The target is the molybdopterin synthase sulfur carrier subunit from Actinomycetes.

Target sequence: MKTVQTTETAVVTLTVRYFAAAKAAAGTAEEQLEVPAGATIDEALAAARSRHDTEFARVLERCSFLLDEVAVRDKSQVVHEGATLDVLPPFAGG

Starting antibody Fv, numbered sequentially along each chain: VH: EVQLQESGPSLVKPSQTLSLTCSVTGDSKSMAYRNWIRKFPGNKLEYMGYILKRRAIVYNPSLESRISITRDTSKNQYYLQLNSVTTEDTATYFCARTDVDTFRTYWGQGTTLTVSS VL: QAVVTQESALTTSPGETVTLTCRSSTGAVTDDHYANWVQEKPDHLFTGLIGGTSNRLPGVPARFSGSLIGDKAALTITGAQTEDEAIYFCALLENKLWVFGGGTKLTVL

Predicted complex (target, then binder):
Amino acid sequence: MKTVQTTETAVVTLTVRYFAAAKAAAGTAEEQLEVPAGATIDEALAAARSRHDTEFARVLERCSFLLDEVAVRDKSQVVHEGATLDVLPPFAGG
Amino acid sequence: EVQLQESGPSLVKPSQTLSLTCSVTGDSKSMAYRNWIRKFPGNKLEYMGYILKRRAIVYNPSLESRISITRDTSKNQYYLQLNSVTTEDTATYFCARTDVDTFRTYWGQGTTLTVSS
Amino acid sequence: QAVVTQESALTTSPGETVTLTCRSSTGAVTDDHYANWVQEKPDHLFTGLIGGTSNRLPGVPARFSGSLIGDKAALTITGAQTEDEAIYFCALLENKLWVFGGGTKLTVL
């Protein structure tokens, strides 16, 4: 077989939204990611890092996240089809 | 123009629960951190925590066992509860709204709360 | 536990350049501390000035600038004005906890 097809591997698509410094580092306010079904938030973040540069990776290291408007406490949580992941850099009250 | 106003009691007894309301007026359709900050006698500021969405809340770890921040979107209000207060909780309490994207922040005028027998 | 230290008071005159500093007890201040500067005027009027070390927030006058100088975060007011008389607080992100300094009272003659 000349074509080893991985199309039977289910993928999920999520929307990643970037705010403030994360938006600047990503060069976009949002993007779509395709990850294997069963992928965790950590794995989705790794996929996002692979699409961007070292400054993005540095900014991302300091961010907090929402998955479907719920604060992420455990990045081993699985992402579902059509999920929204918000990337929020830190701030102080000012 | 966004405006914030704190309301609640000015005196609470030790071991009681402090409850404050932040009322927000003006447009606030963008996503924003809804913060509580307090200023102690002697000019020390402490960041207490925020609510961003109903299930997206962050607390200062030093307060985590006693604090609750909640919101009512229909009233454009959010709330601070602090349980088991002591005289060390005497402070001026501020609410503040920070836009998630621009970090533009509007502060309330503050409300002074005294914990005394 | 980190302690953030600021000058307790500084005096300047209209038109002068003044620099306020913000030091961490845990080491040199870097961009990873996301230094923030907040102004407090009488009657508890708080205004955010600088975020992420040097990013001037919307609506903040250009005379305010943030930087790192040596091992400290710094707020510089170039051409101070009488309305700049205020208390200035810095905040640093220390191990995922925001820590405020004690504030600097700036007097402008």
């Amino acid at each position: 077989m000349k074509t080893v097809q991985t199309t039977e591997t289910a993928v999920v698509t999520l929307t990643v939204r970037y705010f403030a410094a994360a938006k600047a580092a990503a060069g976009t306010a949002e993007e779509q990611l395709e990850v294997p079904a069963g992928a965790t938030i950590d794995e989705a973040l790794a996929a996002a890092r692979s699409r961007h540069d070292t400054e993005f990776a540095r900014v991302l290291e300091r961010c907090s996240f929402l998955l479907d408007e719920v604060a992420v406490r455990d990045k081993s949580q699985v992402v579902h089809e059509g999920a929204t992941l918000d990337v929020l850099p830190p701030f102080a009250g000012g | 123009e966004v405006q914030l106003q704190e309301s609640g009691p000015s005196l609470v007894k030790p071991s009681q629960t402090l409850s404050l309301t932040c009322s927000v007026t003006g447009d606030s359709k963008s996503m924003a951190y809804r913060n509580w900050i307090r200023k102690f006698p002697g000019n020390k500021l402490e960041y207490m925590g925020y609510i961003l969405k109903r299930r997206a809340i962050v607390y200062n770890p030093s307060l985590e066992s006693r604090i609750s921040i909640t919101r009512d979107t229909s009233k454009n209000q959010y709330y601070l509860q602090l349980n088991s207060v002591t005289t060390e909780d005497t402070a001026t309490y501020f609410c503040a709204r920070t836009d998630v994207d621009t970090f533009r922040t509007y502060w309330g005028q503050g409300t002074t709360l005294t914990v005394s027998s | 536990q980190a302690v953030v230290t600021q000058e307790s008071a500084l005096t300047t005159s209209p038109g002068e350049t003044v620099t306020l500093t913000c030091r961490s007890s845990t080491g040199a201040v870097t961009d990873d501390h996301y230094a923030n500067w907040v102004q407090e005027k009488p009657d508890h009027l708080f205004t955010g000035l600088i975020g992420g070390t040097s990013n001037r927030l919307p609506g903040v006058p250009a005379r305010f600038s943030g930087s790192l100088i040596g091992d400290k975060a710094a707020l510089t007011i170039t051409g101070a004005q009488t309305e700049d008389e205020a208390i200035y607080f810095c905040a640093l992100l220390e191990n995922k906890l925001w820590v405020f300094g004690g504030g600097t009272k700036l007097t402008v003659l």

All the structures and binding effects described here are computed, and none has been measured.

Heavy-chain Asp101 forms a salt bridge with the target's Lys23 and a hydrogen bond to its Ala20 backbone, while heavy-chain Thr105 rests on target Gly94 and bonds to its backbone. Where does a variant with Asp101 to Asn and Thr105 to Ile land relative to the starting design, our initial reference?

It is predicted to land below it, with no reliable binding pose. Asn gives up a charge and Ile a hydroxyl, so either lost polar contact could be responsible.

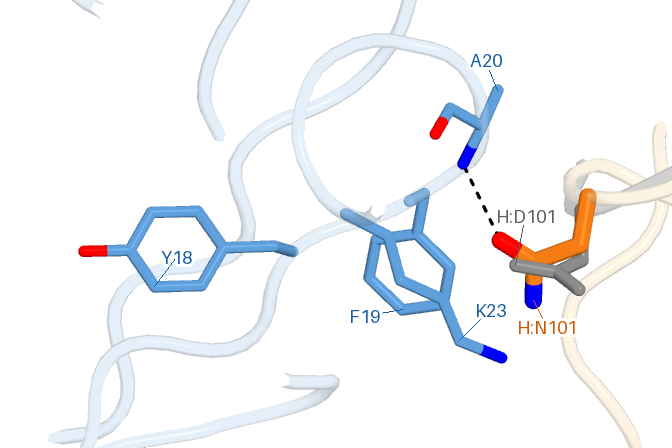
Heavy-chain Asp101 to Asn beside target Phe19, Ala20 and Lys23, with the old side chain in gray, the new one in orange and the target's residues in blue. These views use one predicted model apiece and draw its polar contacts as dashes; the text follows the consensus of the predictions, so the two can differ.

Heavy-chain Ile57 only grazes target Arg73. With Ile57 to Gln, is binding tightened or loosened?

Loosened, going by the prediction, and the pose becomes uncertain. So faint a contact does not explain the loss, though the branched hydrophobic side chain may help support its own loop.

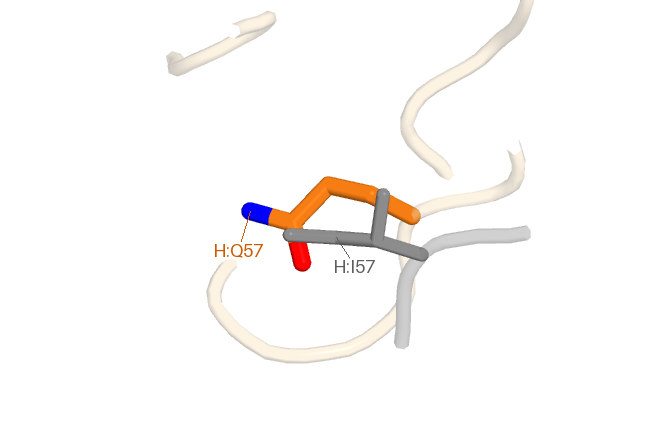
Heavy-chain Ile57 to Gln, with no target residue close enough to draw.

Heavy-chain Asp101 pairs with target Lys23, and light-chain Asp32 makes a salt bridge of its own with target Arg62. Does combining Asp101 to Glu with Asp32 to Tyr help, hurt or make no difference?

The computed effect is about neutral, so the reference stays. Glu101 keeps the Lys23 salt bridge and the Ala20 hydrogen bond, and also reaches target Phe19. Tyr32 loses its salt bridge but lies against target Arg58 and Arg62, hydrogen-bonding to Arg58. A longer acid seems acceptable at 101, and the tyrosine's contacts may make up for the missing charge.

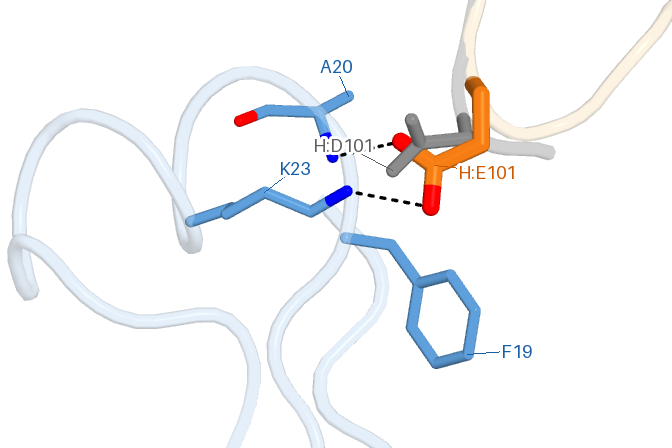
Heavy-chain Asp101 to Glu near target Phe19, Ala20 and Lys23.

Suppose heavy-chain Tyr50, which brushes target Phe91, becomes Met, and heavy-chain Asp101, the partner of target Ala20 and Lys23, becomes Tyr. What happens to binding?

It is predicted to weaken sharply, and the antibody can no longer be placed with confidence. A neutral ring cannot replace the salt bridge, which is a plausible cause, but Met50 may contribute too.

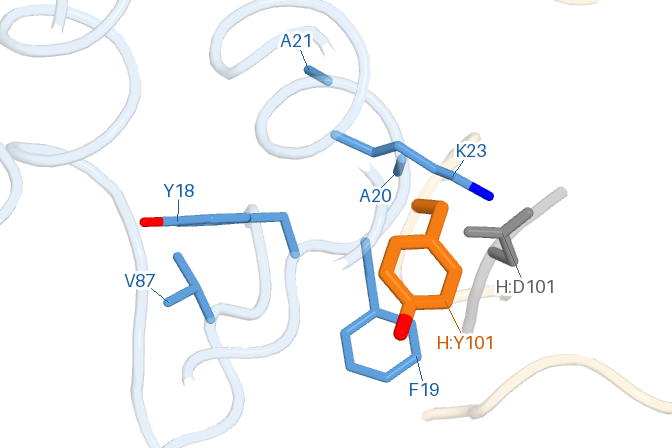
Heavy-chain Asp101 to Tyr, laid onto the reference pose near target Phe19, Ala20 and Lys23.

Heavy-chain Val100 sits against target Phe19, and heavy-chain Thr105 against target Gly94. Where does a variant with Val100 to Lys and Thr105 to Ser stand?

Far below the reference in the prediction, without a settled pose. Ser keeps the hydroxyl, whereas Lys brings a long, charged side chain to a hydrophobic contact. That makes Lys the likelier culprit, although this trial cannot separate the two.

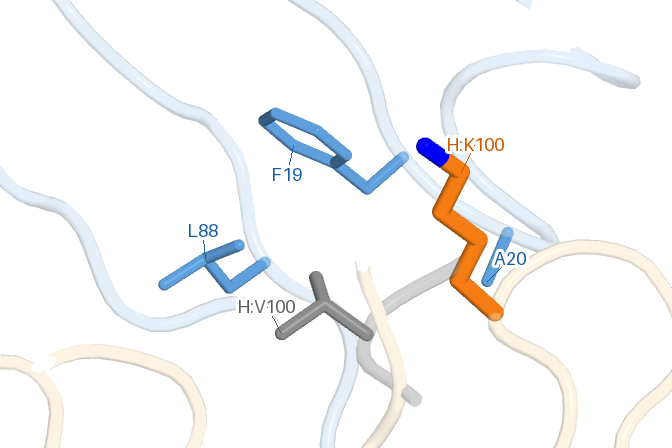
Heavy-chain Val100 to Lys beside target Phe19, Ala20 and Leu88.

With heavy-chain Asp101 to Leu alone, changing the residue that bonds to target Ala20 and Lys23, does binding tighten or loosen?

Modelled binding loosens a great deal, and no dependable pose emerges. Leu branches much as Asp does, but its side chain can neither accept a hydrogen bond nor pair with lysine. This single mutation suggests that the site depends on the carboxylate's chemistry.

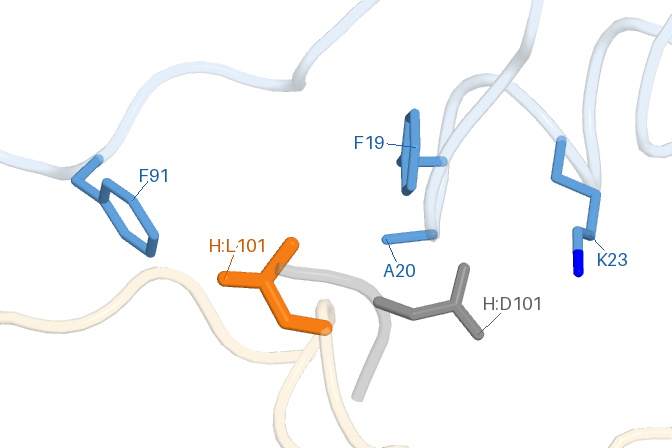
Heavy-chain Asp101 to Leu among target Phe19, Ala20, Lys23 and Phe91.

Heavy-chain Tyr33 leans on target Phe91, and heavy-chain Thr105 bonds to the backbone of target Gly94. How does Tyr33 to Asn with Thr105 to Ser rate: helpful, harmful or neutral?

Very harmful, by the prediction, with the new contacts unresolved. Small, polar Asn probably cannot cover Phe91 as an aromatic ring does. Ser105 has now appeared in two large losses and never alone, however, so it cannot be cleared.

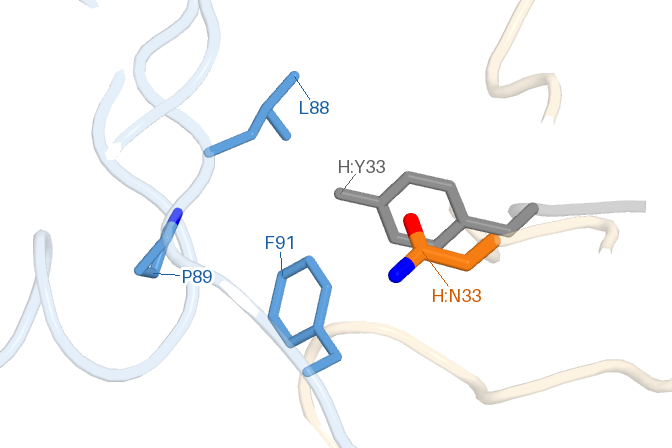
Heavy-chain Tyr33 to Asn near target Leu88, Pro89 and Phe91.

Heavy-chain Leu52 meets another leucine, the target's Leu66. Suppose Leu52 to Tyr is introduced: what becomes of binding?

It is expected to be much weaker, and the model finds no convincing pose. The likely problem is fit, since a long, rigid ring tipped with a hydroxyl may not suit a compact contact between two aliphatic side chains.

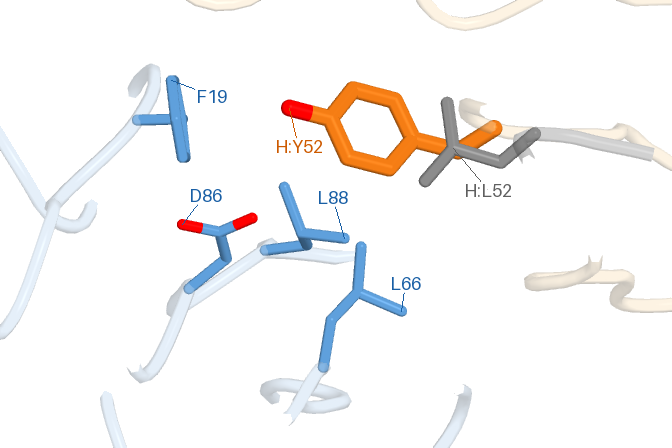
Heavy-chain Leu52 to Tyr beside target Phe19, Leu66, Asp86 and Leu88.

Where does heavy-chain Val100 to Tyr, which replaces the side chain resting on target Phe19, land relative to the reference?

Its computed standing is far lower, and its placement is uncertain. An aromatic partner for Phe19 sounds attractive, but the space may only accommodate something small and nonpolar. That would also fit the earlier loss with Lys.

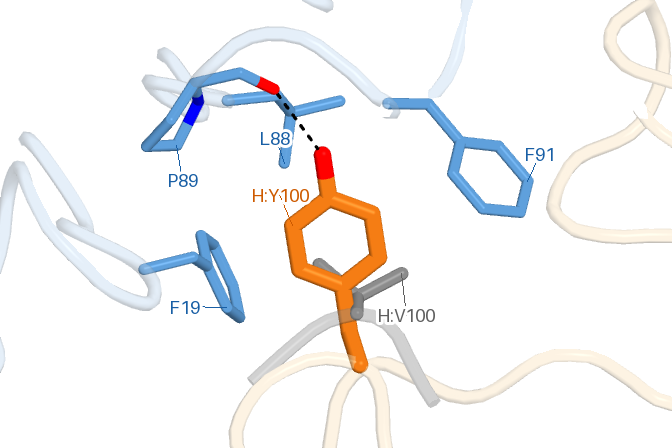
Heavy-chain Val100 to Tyr with target Phe19, Leu88, Pro89 and Phe91.

Heavy-chain Phe103 touches target Ala20, and light-chain Trp98 lies against target Phe91. With Phe103 to Trp and Trp98 to Ile, is binding tightened or loosened?

Seemingly neither, according to the prediction, and the mutations are not kept. Trp103 still meets Ala20, while Ile98 contacts both Phe91 and target Ala92. These sites may tolerate different hydrophobic shapes, or one mutation may offset the other.

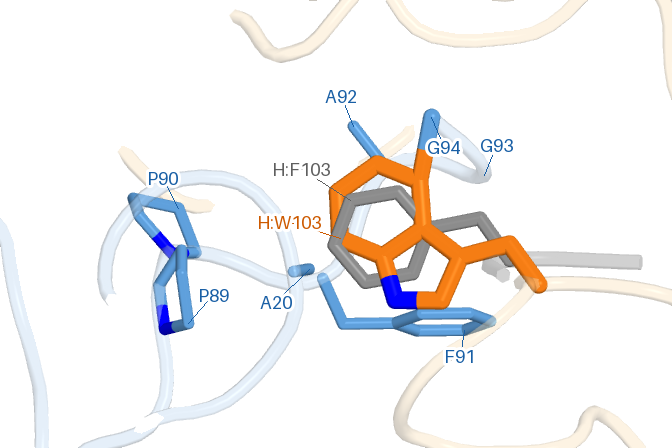
Heavy-chain Phe103 to Trp near target Ala20 and the stretch from Pro89 to Gly94.

Light-chain Glu94 has no consistent contact with the target. Does Glu94 to Tyr help, hurt or do nothing?

It is predicted to help, and this variant becomes the reference. Tyr94 makes no lasting contact either, though elsewhere light-chain Leu57 now rests on target Gly94. Contacts at the mutated site do not explain the gain. Removing a charge or adding a ring may alter how the nearby loops sit.

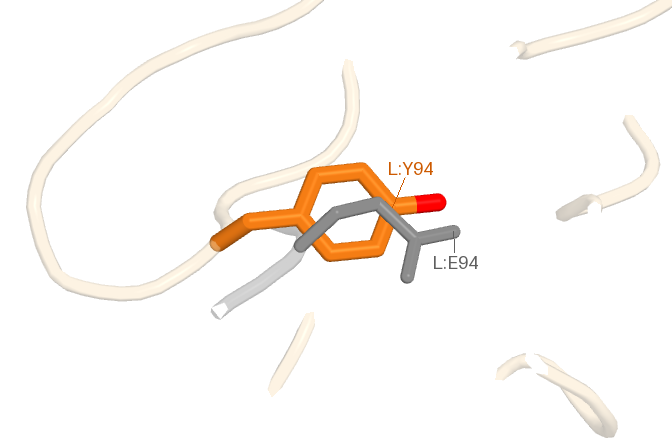
Light-chain Glu94 to Tyr, with the old binder laid onto the new pose and no target residue near enough to draw.

Suppose this reference takes heavy-chain Asp101 to Trp, at the link to target Ala20 and Lys23, along with light-chain Lys96 to Arg, at a glancing contact with target Ser64. What happens to binding?

Predicted binding falls steeply, leaving no trustworthy pose. Lys to Arg preserves the charge, so suspicion falls mainly on the bulky Trp. Every variant so far without an acid at 101 has lost ground.

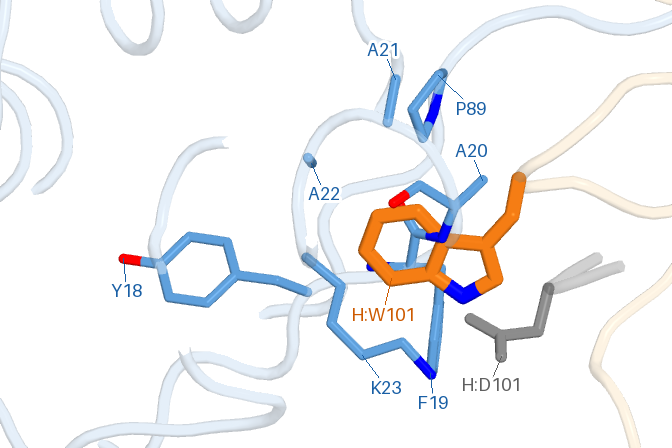
Heavy-chain Asp101 to Trp, laid onto the reference pose near target Phe19, Ala20 and Lys23.

Heavy-chain Lys53 lies along target Glu69 and forms a salt bridge with it. Where does Lys53 to Gln leave the design?

Below the reference, as modelled. Gln still touches Glu69 but has no charge to pair with it. Heavy-chain Arg55 also loses its backbone hydrogen bond to target Ala71, while heavy-chain Met31 gains a contact with target Leu66. The salt bridge may therefore help hold the surrounding loop in register.

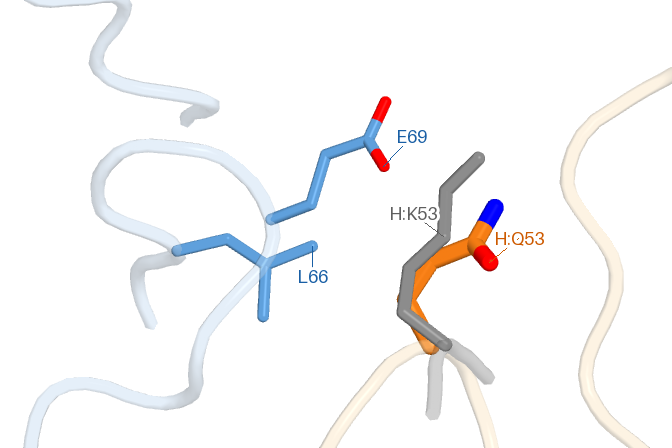
Heavy-chain Lys53 to Gln beside target Leu66 and Glu69.

Heavy-chain Arg55 rests on target Val70 and bonds backbone to backbone with target Ala71, while heavy-chain Val100 meets target Phe19. With Arg55 to Ile and Val100 to Thr, is binding tighter or looser?

Much looser, the prediction says, with no clear pose. Ile could in principle keep a backbone bond, but its branching may disturb the loop. Thr matches Val in shape yet puts a hydroxyl into a nonpolar contact. Either could account for the drop.

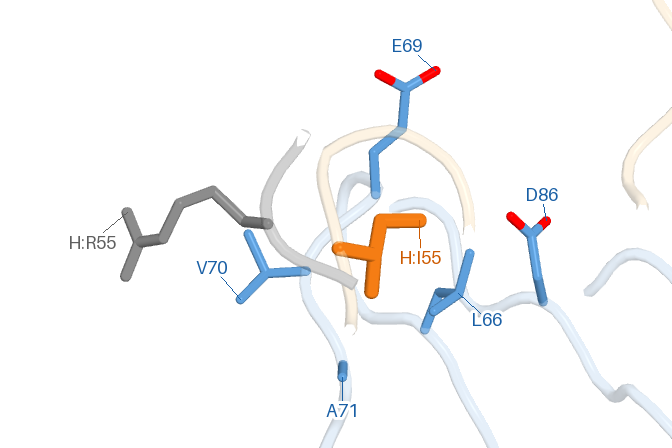
Heavy-chain Arg55 to Ile, laid onto the reference pose near target Glu69, Val70 and Ala71.

In the reference, heavy-chain Phe103 contacts target Ala20 and Phe91, and light-chain Leu57 contacts target Gly94. Is Phe103 to Gln together with Leu57 to Gln helpful, harmful or neutral?

Helpful, by the computation, and both mutations join the reference. Gln103 keeps both contacts, adds one with target Ala92 and hydrogen-bonds to that residue's backbone. Gln57 has no stable contact, while heavy-chain Asp101 gains one with target Phe19. An amide that satisfies an exposed backbone group is a plausible source of the gain, but neither mutation is tested alone.

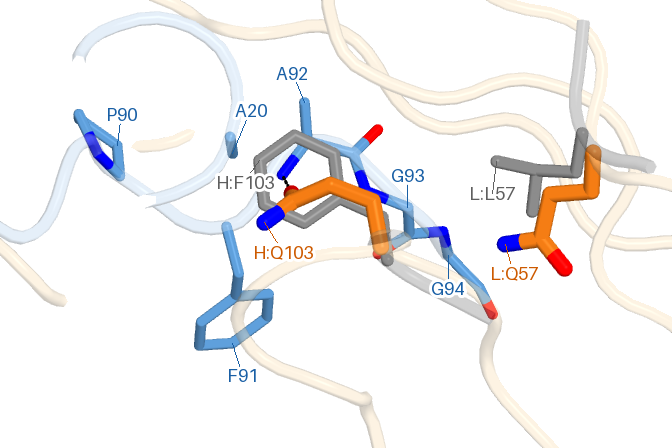
Heavy-chain Phe103 to Gln and light-chain Leu57 to Gln, with target Ala20, Phe91, Ala92 and Gly94.

Heavy-chain Tyr33 and Leu52 cover target Phe91 and Leu66, respectively. Suppose Tyr33 to Arg and Leu52 to Gln are introduced together: how does binding respond?

It is expected to weaken greatly, and the complex cannot be modelled reliably. Both mutations put polar groups against hydrophobic target side chains, which probably costs favorable packing. Their separate shares are unknown.

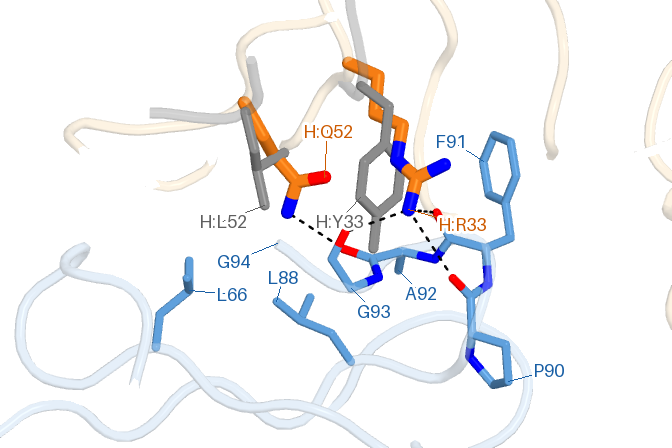
Heavy-chain Tyr33 to Arg and Leu52 to Gln near target Leu66, Leu88 and Phe91.

Heavy-chain Asn35 makes only marginal contact with target Phe91 in the reference. Where does the Asn35 to Tyr variant land?

It is predicted to fall below the reference. Yet Tyr35 presses against target Phe91 and Gly94, and light-chain Asn36 gains a hydrogen bond to the backbone of target Gly93. These added contacts do not explain the loss. The large ring may crowd the space that receives the target's tail.

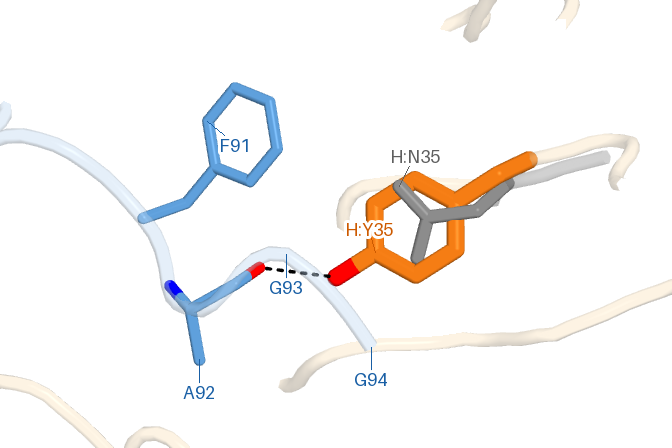
Heavy-chain Asn35 to Tyr beside target Phe91, Ala92, Gly93 and Gly94.

The best design overall carries light-chain Glu94 to Tyr, light-chain Leu57 to Gln and heavy-chain Phe103 to Gln. It is predicted to be far better than the start, and its interface is modelled with confidence.

Final sequence: VH: EVQLQESGPSLVKPSQTLSLTCSVTGDSKSMAYRNWIRKFPGNKLEYMGYILKRRAIVYNPSLESRISITRDTSKNQYYLQLNSVTTEDTATYFCARTDVDTQRTYWGQGTTLTVSS VL: QAVVTQESALTTSPGETVTLTCRSSTGAVTDDHYANWVQEKPDHLFTGLIGGTSNRQPGVPARFSGSLIGDKAALTITGAQTEDEAIYFCALLYNKLWVFGGGTKLTVL

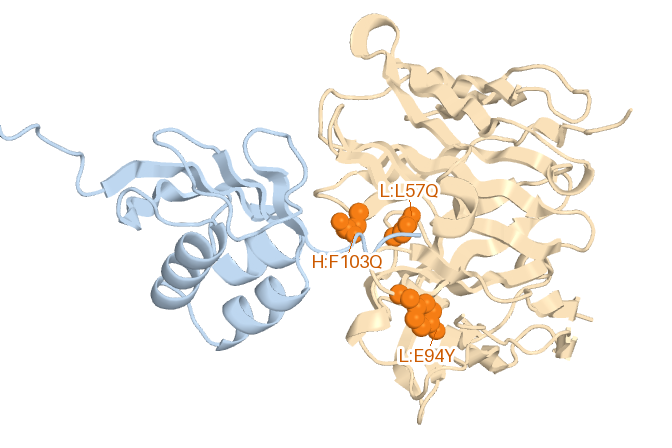
The whole final complex, with the target in pale blue, the binder in pale orange and the side chains that differ from the start as orange spheres.

So what does this target want from a binder? The predictions favor surrounding Phe91 in its C-terminal tail while offering hydrogen bonds to the backbone just beyond. Heavy-chain Tyr33, Tyr50 and Thr98 and light-chain Trp98 supply that largely aromatic surround. Heavy-chain Gln103 and Thr105 bond to target Ala92 and Gly93 in the final model. Light-chain Tyr94 is favored despite having no steady contact, and light-chain Gln57 and heavy-chain Gln103 are supported only as a pair.

Away from the tail, the predictions favor matched charges and compact hydrophobic contacts. On the heavy chain, that means an acid at 101 facing target Lys23, Lys53 facing target Glu69, Val100 on target Phe19 and Leu52 on target Leu66, with Arg55 and Ile57 left in place. They argue against neutralizing either of those salt bridges, putting bulky or polar residues at heavy-chain 52 or 100, removing the ring at heavy-chain 33, or adding one at heavy-chain 35.